The target is a coil-containing protein from unclassified Caudoviricetes.

Target sequence: MKLTLKTCLARADELGIEIHGDPSYRGDCPLEDSDLASFFAWDRYNYPQYESLIFHCETEFNPTSDSSYAYHTKSKAKGRLDGIADIVCLPVSSGAPAFLCELKRLDISKSLASKKRKEHFETQLLLLSSQKSFGNIAIVALGLEATRTAFKEYIDEYGKS

Starting minibinder sequence: MTEADLRRARELPAQFRQAKADLGAAVFDPNATPEEVEAKRDHADDLLMQIFEILQKRGEDLQ

Folding the sequences together gives this model.
């Protein structure tokens, strides 16, 4: 079982999970956390009416510097929450699906640079696939623009009820 | 979904955002103990799991 970028992308296709953006792009690009911060700032500005429904699911904060690298934050839910999508929007209208999006870097090879990250991506894809089977929108998006575009399309389709 | 589920669904996003804010404050507080940070992380994670339980129930209702 050899995990490569190519097999990770094929796995998304096998599970029916769309990848929005250009998976062949390679180059310097913002970190995932930077793109996520920009997405939520843009979202609050453009869609304040849905602010109560959309959230960033990440709950892991690493101490940045002083580190007490020996400091280890343990979560009872860690295994059960492994792979949870970065962006979740609860249904914006009666009958609408929820929107779940895993944001990866514009250059996805940088997000999936190690075996551990590729294995984690499989977990993310399985959770997205489960949500899709419940009727929700569940995608991967590469970089800020693809993420904004995908969310705008979701709101354009479902946000007028 | 039950009426209790619907009430929970309305309340959970704000509760989760507050729990994340509390966790963030604790993580960057040099006076917070590891146990305090862990408890806040567990609380935020529990709220997130409840959100996903609600999403599952809603998806089942939409079938």
């Amino acid at each position: 079982m050899k995990l490569t970028l190519k097999t990770c992308l094929a796995r998304a296709d096998e599970l029916g999970i769309e990848i929005h953006g250009d998976p062949s792009y390679r180059g310097d690009c913002p970190l995932e956390d930077s793109d996520l911060a920009s997405f939520f700032a843009w979202d609050r500005y453009n869609y304040p009416q849905y602010e109560s429904l959309i959230f960033h699911c990440e709950t892991e904060f690493n101490p940045t510097s002083d580190s007490s690298y020996a400091y280890h934050t343990k979560s009872k839910a860690k295994g059960r929450l492994d792979g949870i999508a970065d962006i979740v929007c609860l249904p914006v209208s009666s009958g609408a699906p929820a929107f779940l999006c895993e944001l990866k870097r514009l250059d996805i090879s940088k997000s999936l640079a190690s075996k551990k990250r590729k294995e984690h991506f499989e977990t993310q894809l399985l959770l997205l696939s489960s949500q899709k089977s419940f009727g929700n929108i569940a995608i991967v998006a590469l970089g800020l623009e693809a993420t904004r575009t995908a969310f705008k399309e979701y709101i354009d389709e479902y946000g007028k009820s | 979904m039950t009426e209790a589920d619907l009430r929970r669904a309305r309340e959970l996003p704000a509760q989760f955002r507050q729990a994340k804010a509390d966790l963030g404050a604790a993580v960057f507080d040099p006076n917070a103990t590891p146990e305090e940070v862990e408890a806040k992380r567990d609380h935020a994670d529990d709220l997130l799991m409840q959100i996903f339980e609600i999403l599952q129930k809603r998806g089942e209702d939409l079938q």

Every structure and every change in binding described here came from a computational prediction, not from an experiment.

## Design 1: Arg41 and Leu55

The variant carrying Arg41 to Gln and Leu55 to Val was predicted to be less able to bind the target. In the binder's second helix, Arg41 had hydrogen-bonded to the backbone of target Thr59, while Leu55 had rested against target Leu90 and Ala98. Both replacements were shorter and may have fallen short of those partners, but the variant could not be placed reliably. The starting sequence remained the working design, our best so far.

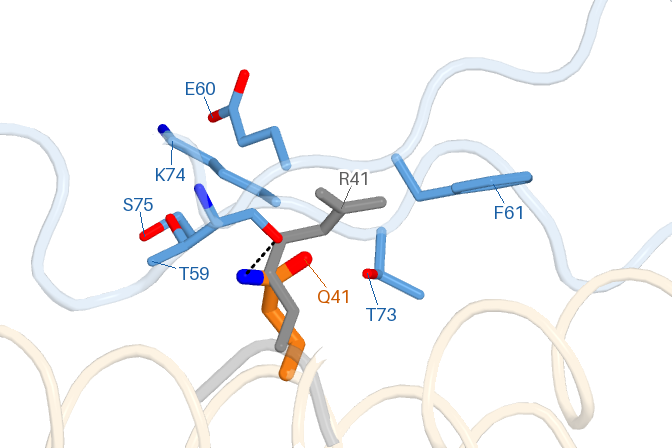
Arg41 to Gln near target Thr59, Glu60 and Ser75, with the old side chain gray, the new one orange and target residues blue. The close-ups each come from a single predicted structure, whose polar contacts are dashed; the discussion ignores those that don't recur across predictions.

## Design 2: Arg17 and Asp45

What Arg17 to Thr and Asp45 to Leu did together was reduce predicted binding. Arg17, in the first helix, had hydrogen-bonded to the backbone of target Ser52, and Asp45, in the second, to target Thr59 and Ser75. Threonine has far less reach than arginine, and a leucine side chain cannot hydrogen-bond. With no trustworthy model of the complex, either could have been responsible, and both were dropped.

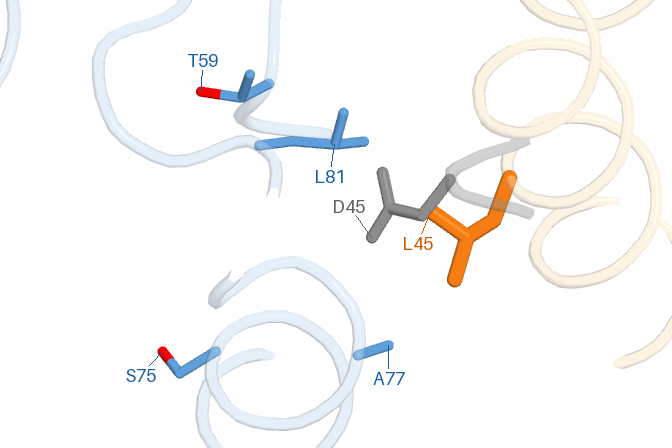
Asp45 to Leu beside target Thr59, Ser75, Ala77 and Leu81.

## Design 3: Asp45 and Met49

After Asp45 to Glu and Met49 to Arg, the computed affinity was about the same. Glu45 gave up the hydrogen bonds to target Thr59 and Ser75 and lay against target Arg80 and Leu81. Met49 had touched target Ala77, Arg80 and Leu81, whereas Arg49 found no lasting partner. Those lost contacts were apparently dispensable or compensated. The working design stayed unchanged.

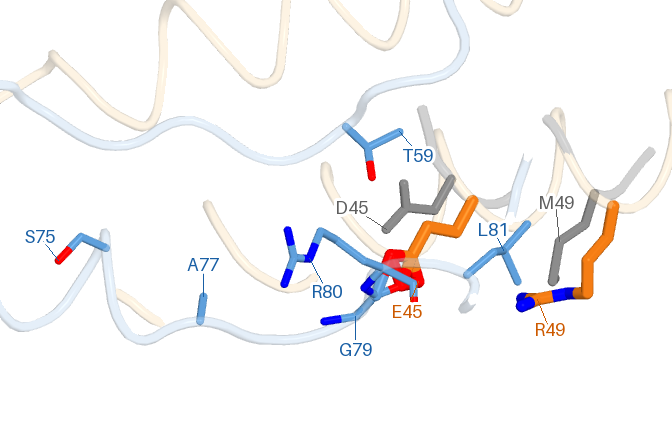
Asp45 to Glu and Met49 to Arg near target Thr59, Arg80 and Leu81.

## Design 4: Ala9 and Arg58

The variant with Ala9 to Gln and Arg58 to Tyr was expected to bind on par with the working design. Gln9, in the first helix, only grazed target Leu90 and Pro91. Late in the second helix, Tyr58 preserved arginine's contact with target Pro91 and its hydrogen bond to the Ala96 backbone, though not the one to Ser93. Tyrosine's ring and hydroxyl seemed an adequate substitute, but neither mutation was kept.

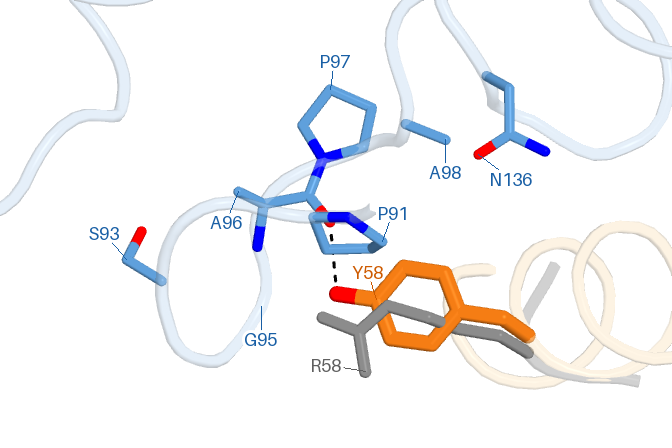
Arg58 to Tyr near target Pro91, Ser93 and Ala96.

## Design 5: Pro34 and Met49

For Pro34 to Asp with Met49 to Arg, the prediction was essentially no change in affinity. At the start of the second helix, Pro34 had leaned on target Tyr71; Asp34 hydrogen-bonded to His72 instead. Arg49 retained only target Leu81 from methionine's partners, and binder Asp45 lost its bond to target Ser75. Gains and losses may have cancelled, and the pair was set aside.

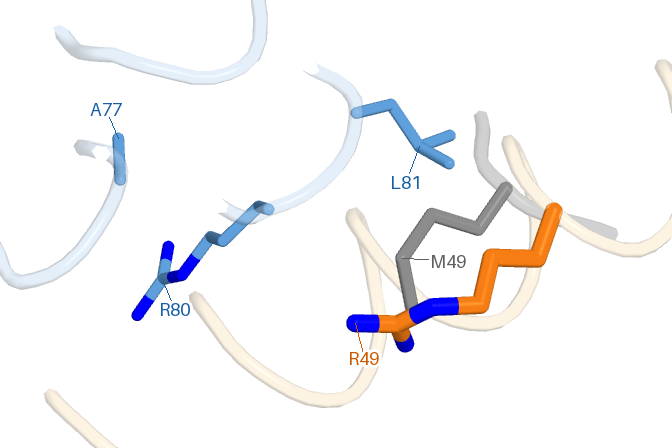
Met49 to Arg beside target Ala77, Arg80 and Leu81.

## Design 6: Pro34 and Gln56

Combining Pro34 to Asp with Gln56 to Glu left the binder better able to bind, according to the model. Asp34 again bonded to target His72. In the second helix, Glu56 kept glutamine's contact with target Phe134 and added a salt bridge to Arg80 and a hydrogen bond to Gln131. A negative charge facing that arginine was a plausible source of the gain, although Glu56 was never tried alone. This became the working design.

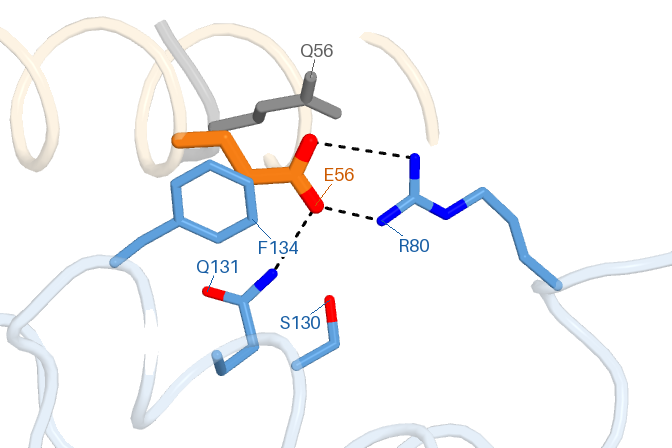
Gln56 to Glu among target Arg80, Gln131 and Phe134.

## Design 7: Leu55 and Gln63

The effect of Leu55 to Val with Gln63 to Asp was to reduce modelled binding. Leu55 had touched target Leu90, Pro91 and Ala98; the smaller valine reached only Ala98. At the binder's C-terminus, Gln63 had hydrogen-bonded to the backbone of target Ser133 and Phe134, while Asp63 made no persistent contact. Either shortening could have mattered, and neither was retained.

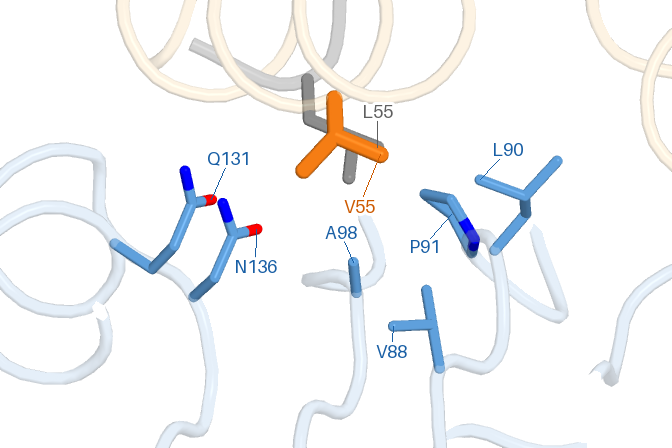
Leu55 to Val near target Leu90, Pro91 and Ala98.

## Design 8: Leu55

After Leu55 to Ile alone, the predicted affinity was higher. Ile55 kept target Ala98, traded Leu90 and Pro91 for Leu100, and hydrogen-bonded through its backbone to Asn136. Nearby, binder Glu60 gained a backbone hydrogen bond with target Phe134. Isoleucine has leucine's size but branches closer to the backbone, as valine does, so this hydrophobic patch seemed to favor that shape provided the bulk was preserved. Ile55 was carried forward.

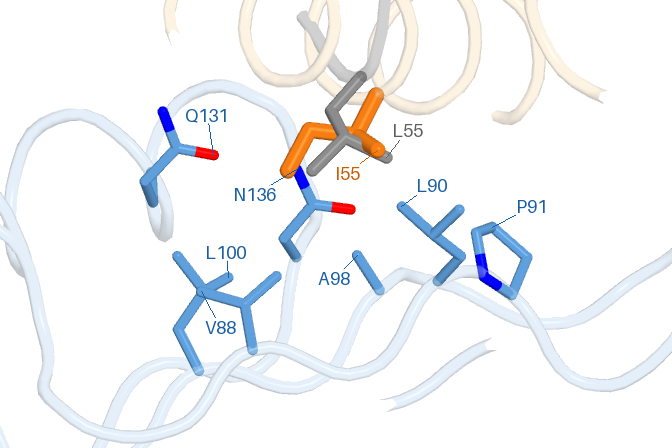
Leu55 to Ile among target Leu90, Ala98, Leu100 and Asn136.

## Design 9: Asp46 and Phe52

The variant with Asp46 to Ile and Phe52 to Lys was predicted to bind about as well as the working design. Position 46, in the second helix, had no stable partner before or after. Phe52 had nestled among target Cys57, Ile84, Val88, Leu100 and Gln131, and lysine kept only Ile84. A new salt bridge from binder Asp45 to target Arg80 may have helped, but the contacts did not really explain this tolerance. Neither mutation was adopted.

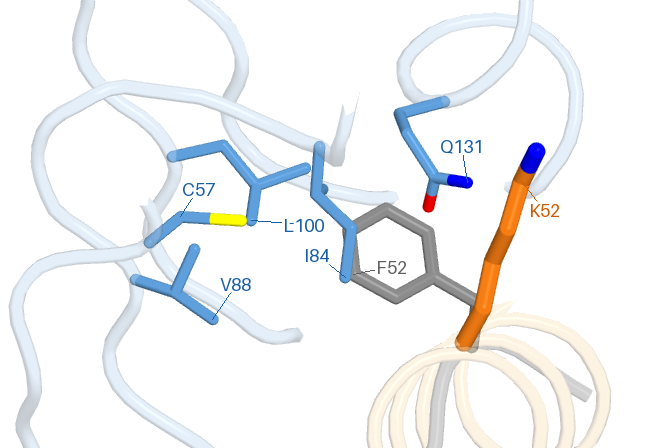
Phe52 to Lys among target Cys57, Ile84, Val88 and Leu100.

## Design 10: Arg17 and Asp45

For Arg17 to Lys with Asp45 to Glu, the model gave a gain in affinity. Lys17 exchanged the hydrogen bond to target Ser52 for bonds to the backbone of Glu51 and Ile54, and it lay against Phe55. Its amino group suited backbone carbonyls, and its carbon chain an aromatic neighbor. Glu45 kept target Leu81 but lost the bond to Thr59. Lys17 looked the likelier contributor, though neither mutation was isolated. Both entered the working design.

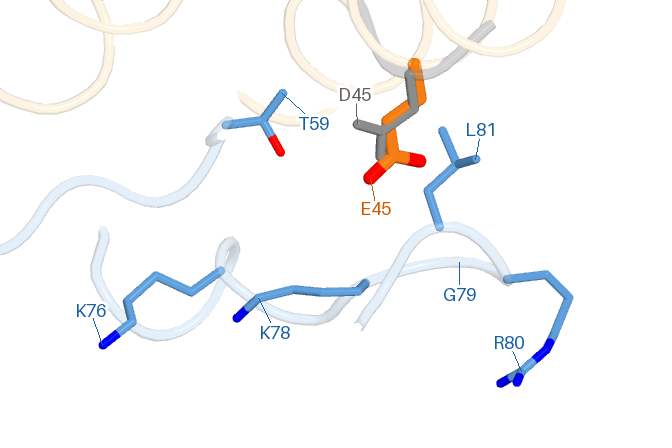
Asp45 to Glu near target Thr59, Arg80 and Leu81.

## Design 11: Pro13

The Pro13 to Ala variant was predicted to be better able to bind the target. In the first helix, proline had touched target Ser52 and Leu90; alanine met Phe55 instead. The binder's N-terminus also engaged, with Met1 against target Pro91 and Glu3 hydrogen-bonded to Ser94, although binder Ile55 lost target Leu90 and Leu100. Proline disrupts a helix's hydrogen bonding, so removing it may have let this helix settle better. Ala13 was kept.

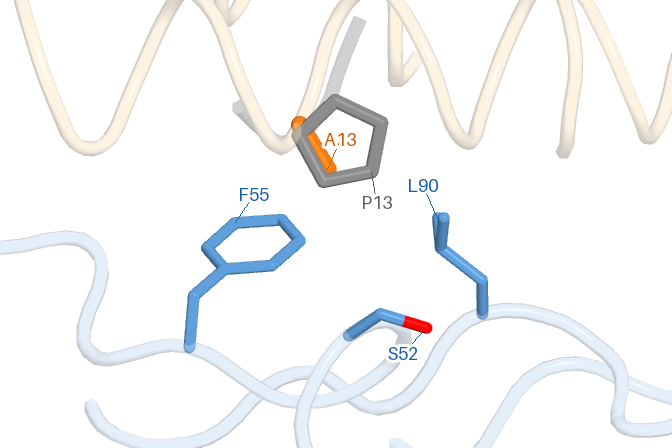
Pro13 to Ala near target Ser52, Phe55 and Leu90.

## Design 12: Arg41 and Ile51

What Arg41 to Thr and Ile51 to Ala did was reduce predicted binding sharply. Arg41 had hydrogen-bonded to target Ser75 and the Thr59 backbone, whereas threonine merely brushed Lys74 and Ser75. Ile51, in the second helix, had lain against target Phe55, and alanine lost that contact. The pair removed polar and hydrophobic support at once, so their shares could not be separated. Both were discarded.

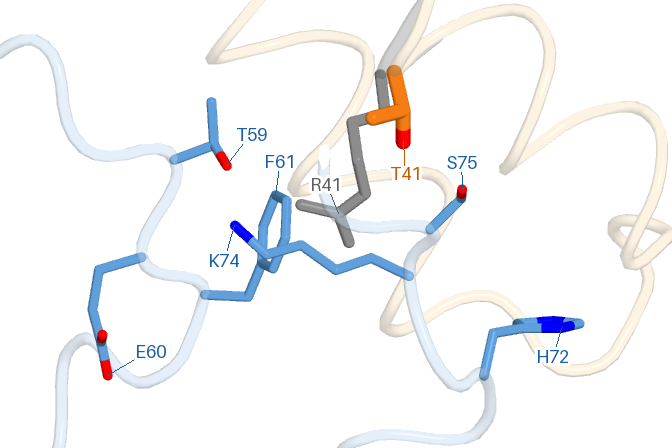
Arg41 to Thr near target Thr59, Lys74 and Ser75.

## Design 13: Ile55

After Ile55 to Lys, the computed affinity was far lower. Isoleucine had sat against target Ala98, with its backbone bonded to Asn136. The lysine variant yielded no dependable binding geometry, so its contacts were unknown. The likely problem was a charged group in a largely hydrophobic patch, where shedding water is costly. Ile55 stayed.

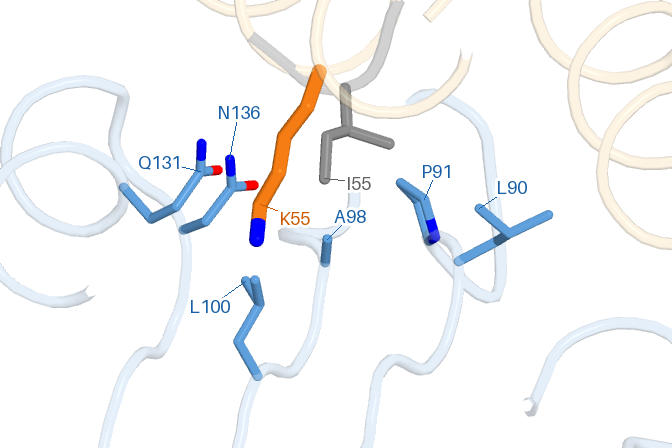
Ile55 to Lys, with the variant laid onto the earlier design's pose, near target Leu90, Ala98 and Leu100.

## Design 14: Asp34

The Asp34 to Thr variant was expected to show binding on par with the working design. Threonine lost the hydrogen bond to target His72 and found no replacement. That bond therefore seemed to contribute little, strengthening the suspicion that Glu56 had driven the gain in Design 6. The working design kept Asp34.

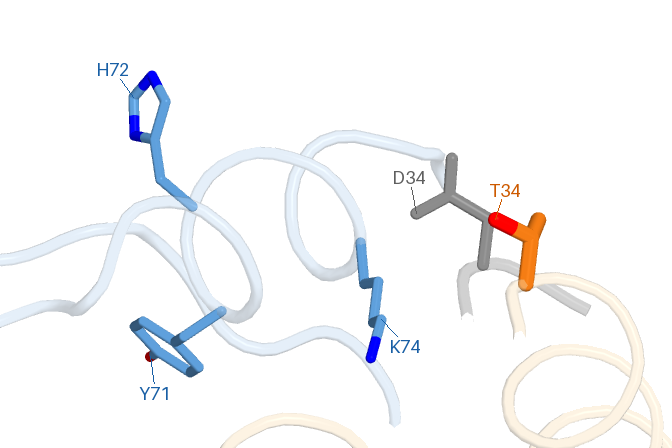
Asp34 to Thr near target Tyr71, His72 and Lys74.

## Design 15: Glu38 and Leu48

Glu38 to Asp with Leu48 to Met brought no real change in predicted affinity. Both sat in the second helix. Glu38 had lacked a consistent partner, while Asp38 formed a salt bridge with target Lys74. Met48 kept leucine's contacts with target Cys57 and Leu81 but lost Phe55. The new charge pair may have offset the reduced packing, or both may have mattered little. Neither was taken forward.

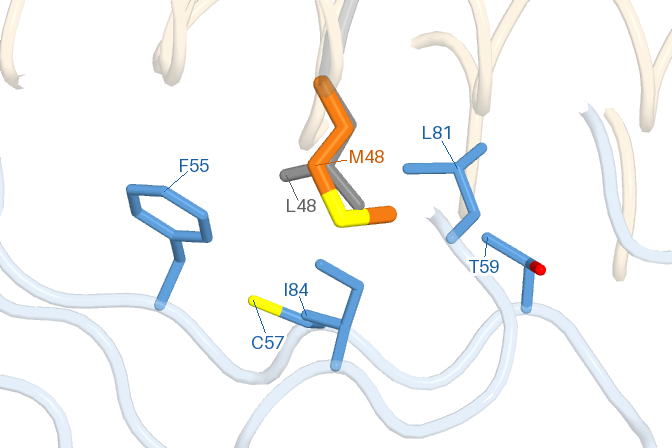
Leu48 to Met beside target Phe55, Cys57 and Leu81.

## Design 16: Phe16 and Val27

With Phe16 to Gln and Val27 to Asn, the binder was modelled as less able to bind. In the first helix, Phe16 had covered target Phe55, Cys57 and Thr59, and Val27 had touched target Phe61. Gln16 only skimmed Phe55 and Asn27 scarcely reached target Glu60, while binder Arg41 lost its bond to target Thr59. Polar amides presumably made poor partners for these aromatic surfaces, though the two were not tested separately. The working design stood.

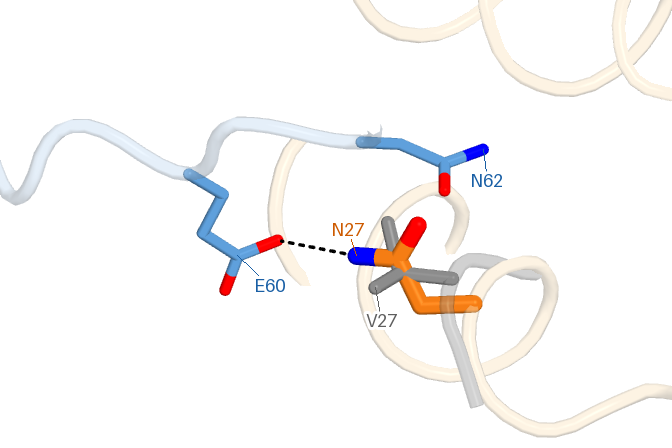
Val27 to Asn, with the old binder laid onto the new pose, near target Glu60 and Asn62.

## Design 17: Phe28

What Phe28 to Leu did was leave predicted binding roughly as it was. At the end of the first helix, phenylalanine had touched target Phe61; leucine settled against Tyr69 and Ala70 instead. One hydrophobic contact apparently substituted for another, suggesting that a ring was not essential here. Phe28 remained.

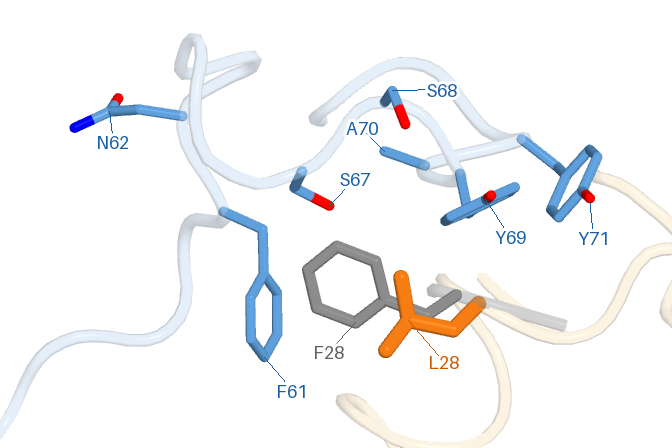
Phe28 to Leu near target Phe61, Tyr69 and Ala70.

## Design 18: Arg58

After Arg58 to Tyr, this time alone, the predicted affinity was about the same. Arginine had hydrogen-bonded to the backbone of target Gly95, Ala96 and Gly135; tyrosine simply rested against Pro91. The binder's N-terminal contacts disappeared, while its Glu60 and Leu62 picked up target Phe134 and Gly95, respectively. As in Design 4, this region seemed to accept alternative arrangements. Arg58 was retained.

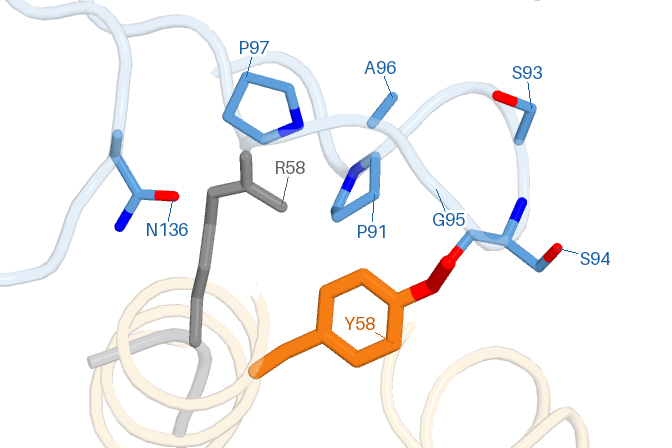
Arg58 to Tyr near target Pro91, Gly95 and Ala96.

## What the predictions favor

The best overall was Design 11, carrying Pro13 to Ala, Arg17 to Lys, Pro34 to Asp, Asp45 to Glu, Leu55 to Ile and Gln56 to Glu. It was predicted to bind far better than the start, with a confidently modelled interface.

Final sequence: MTEADLRRARELAAQFKQAKADLGAAVFDPNATDEEVEAKRDHAEDLLMQIFEIIEKRGEDLQ

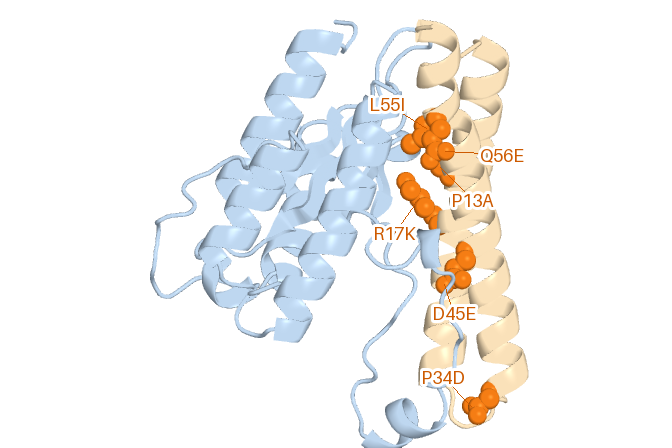
The final complex, with the target pale blue, the binder pale orange and side chains differing from the start as orange spheres.

The predictions favored a hydrophobic face spanning both helices. Binder Phe16, Leu48 and Ile51 gathered around target Phe55, while Leu23, Val27 and Phe28 covered target Phe61. The clearest preferences, each from a single mutation, were isoleucine at binder position 55, against target Ala98, and alanine over proline at 13.

Around that face, the models favored long, charged side chains: Lys17 and Arg41 reaching the target's backbone, and Glu56 pairing with target Arg80. That evidence came from paired mutations and was less certain. Binder positions 28, 34 and 58 each tolerated a substitute, as, more surprisingly, did 52.

The main thing to avoid was lysine at 55. Predicted binding also fell in combinations that put valine at 55, shortened Arg41 or Ile51, made positions 16 and 27 polar, or paired Thr17 with Leu45.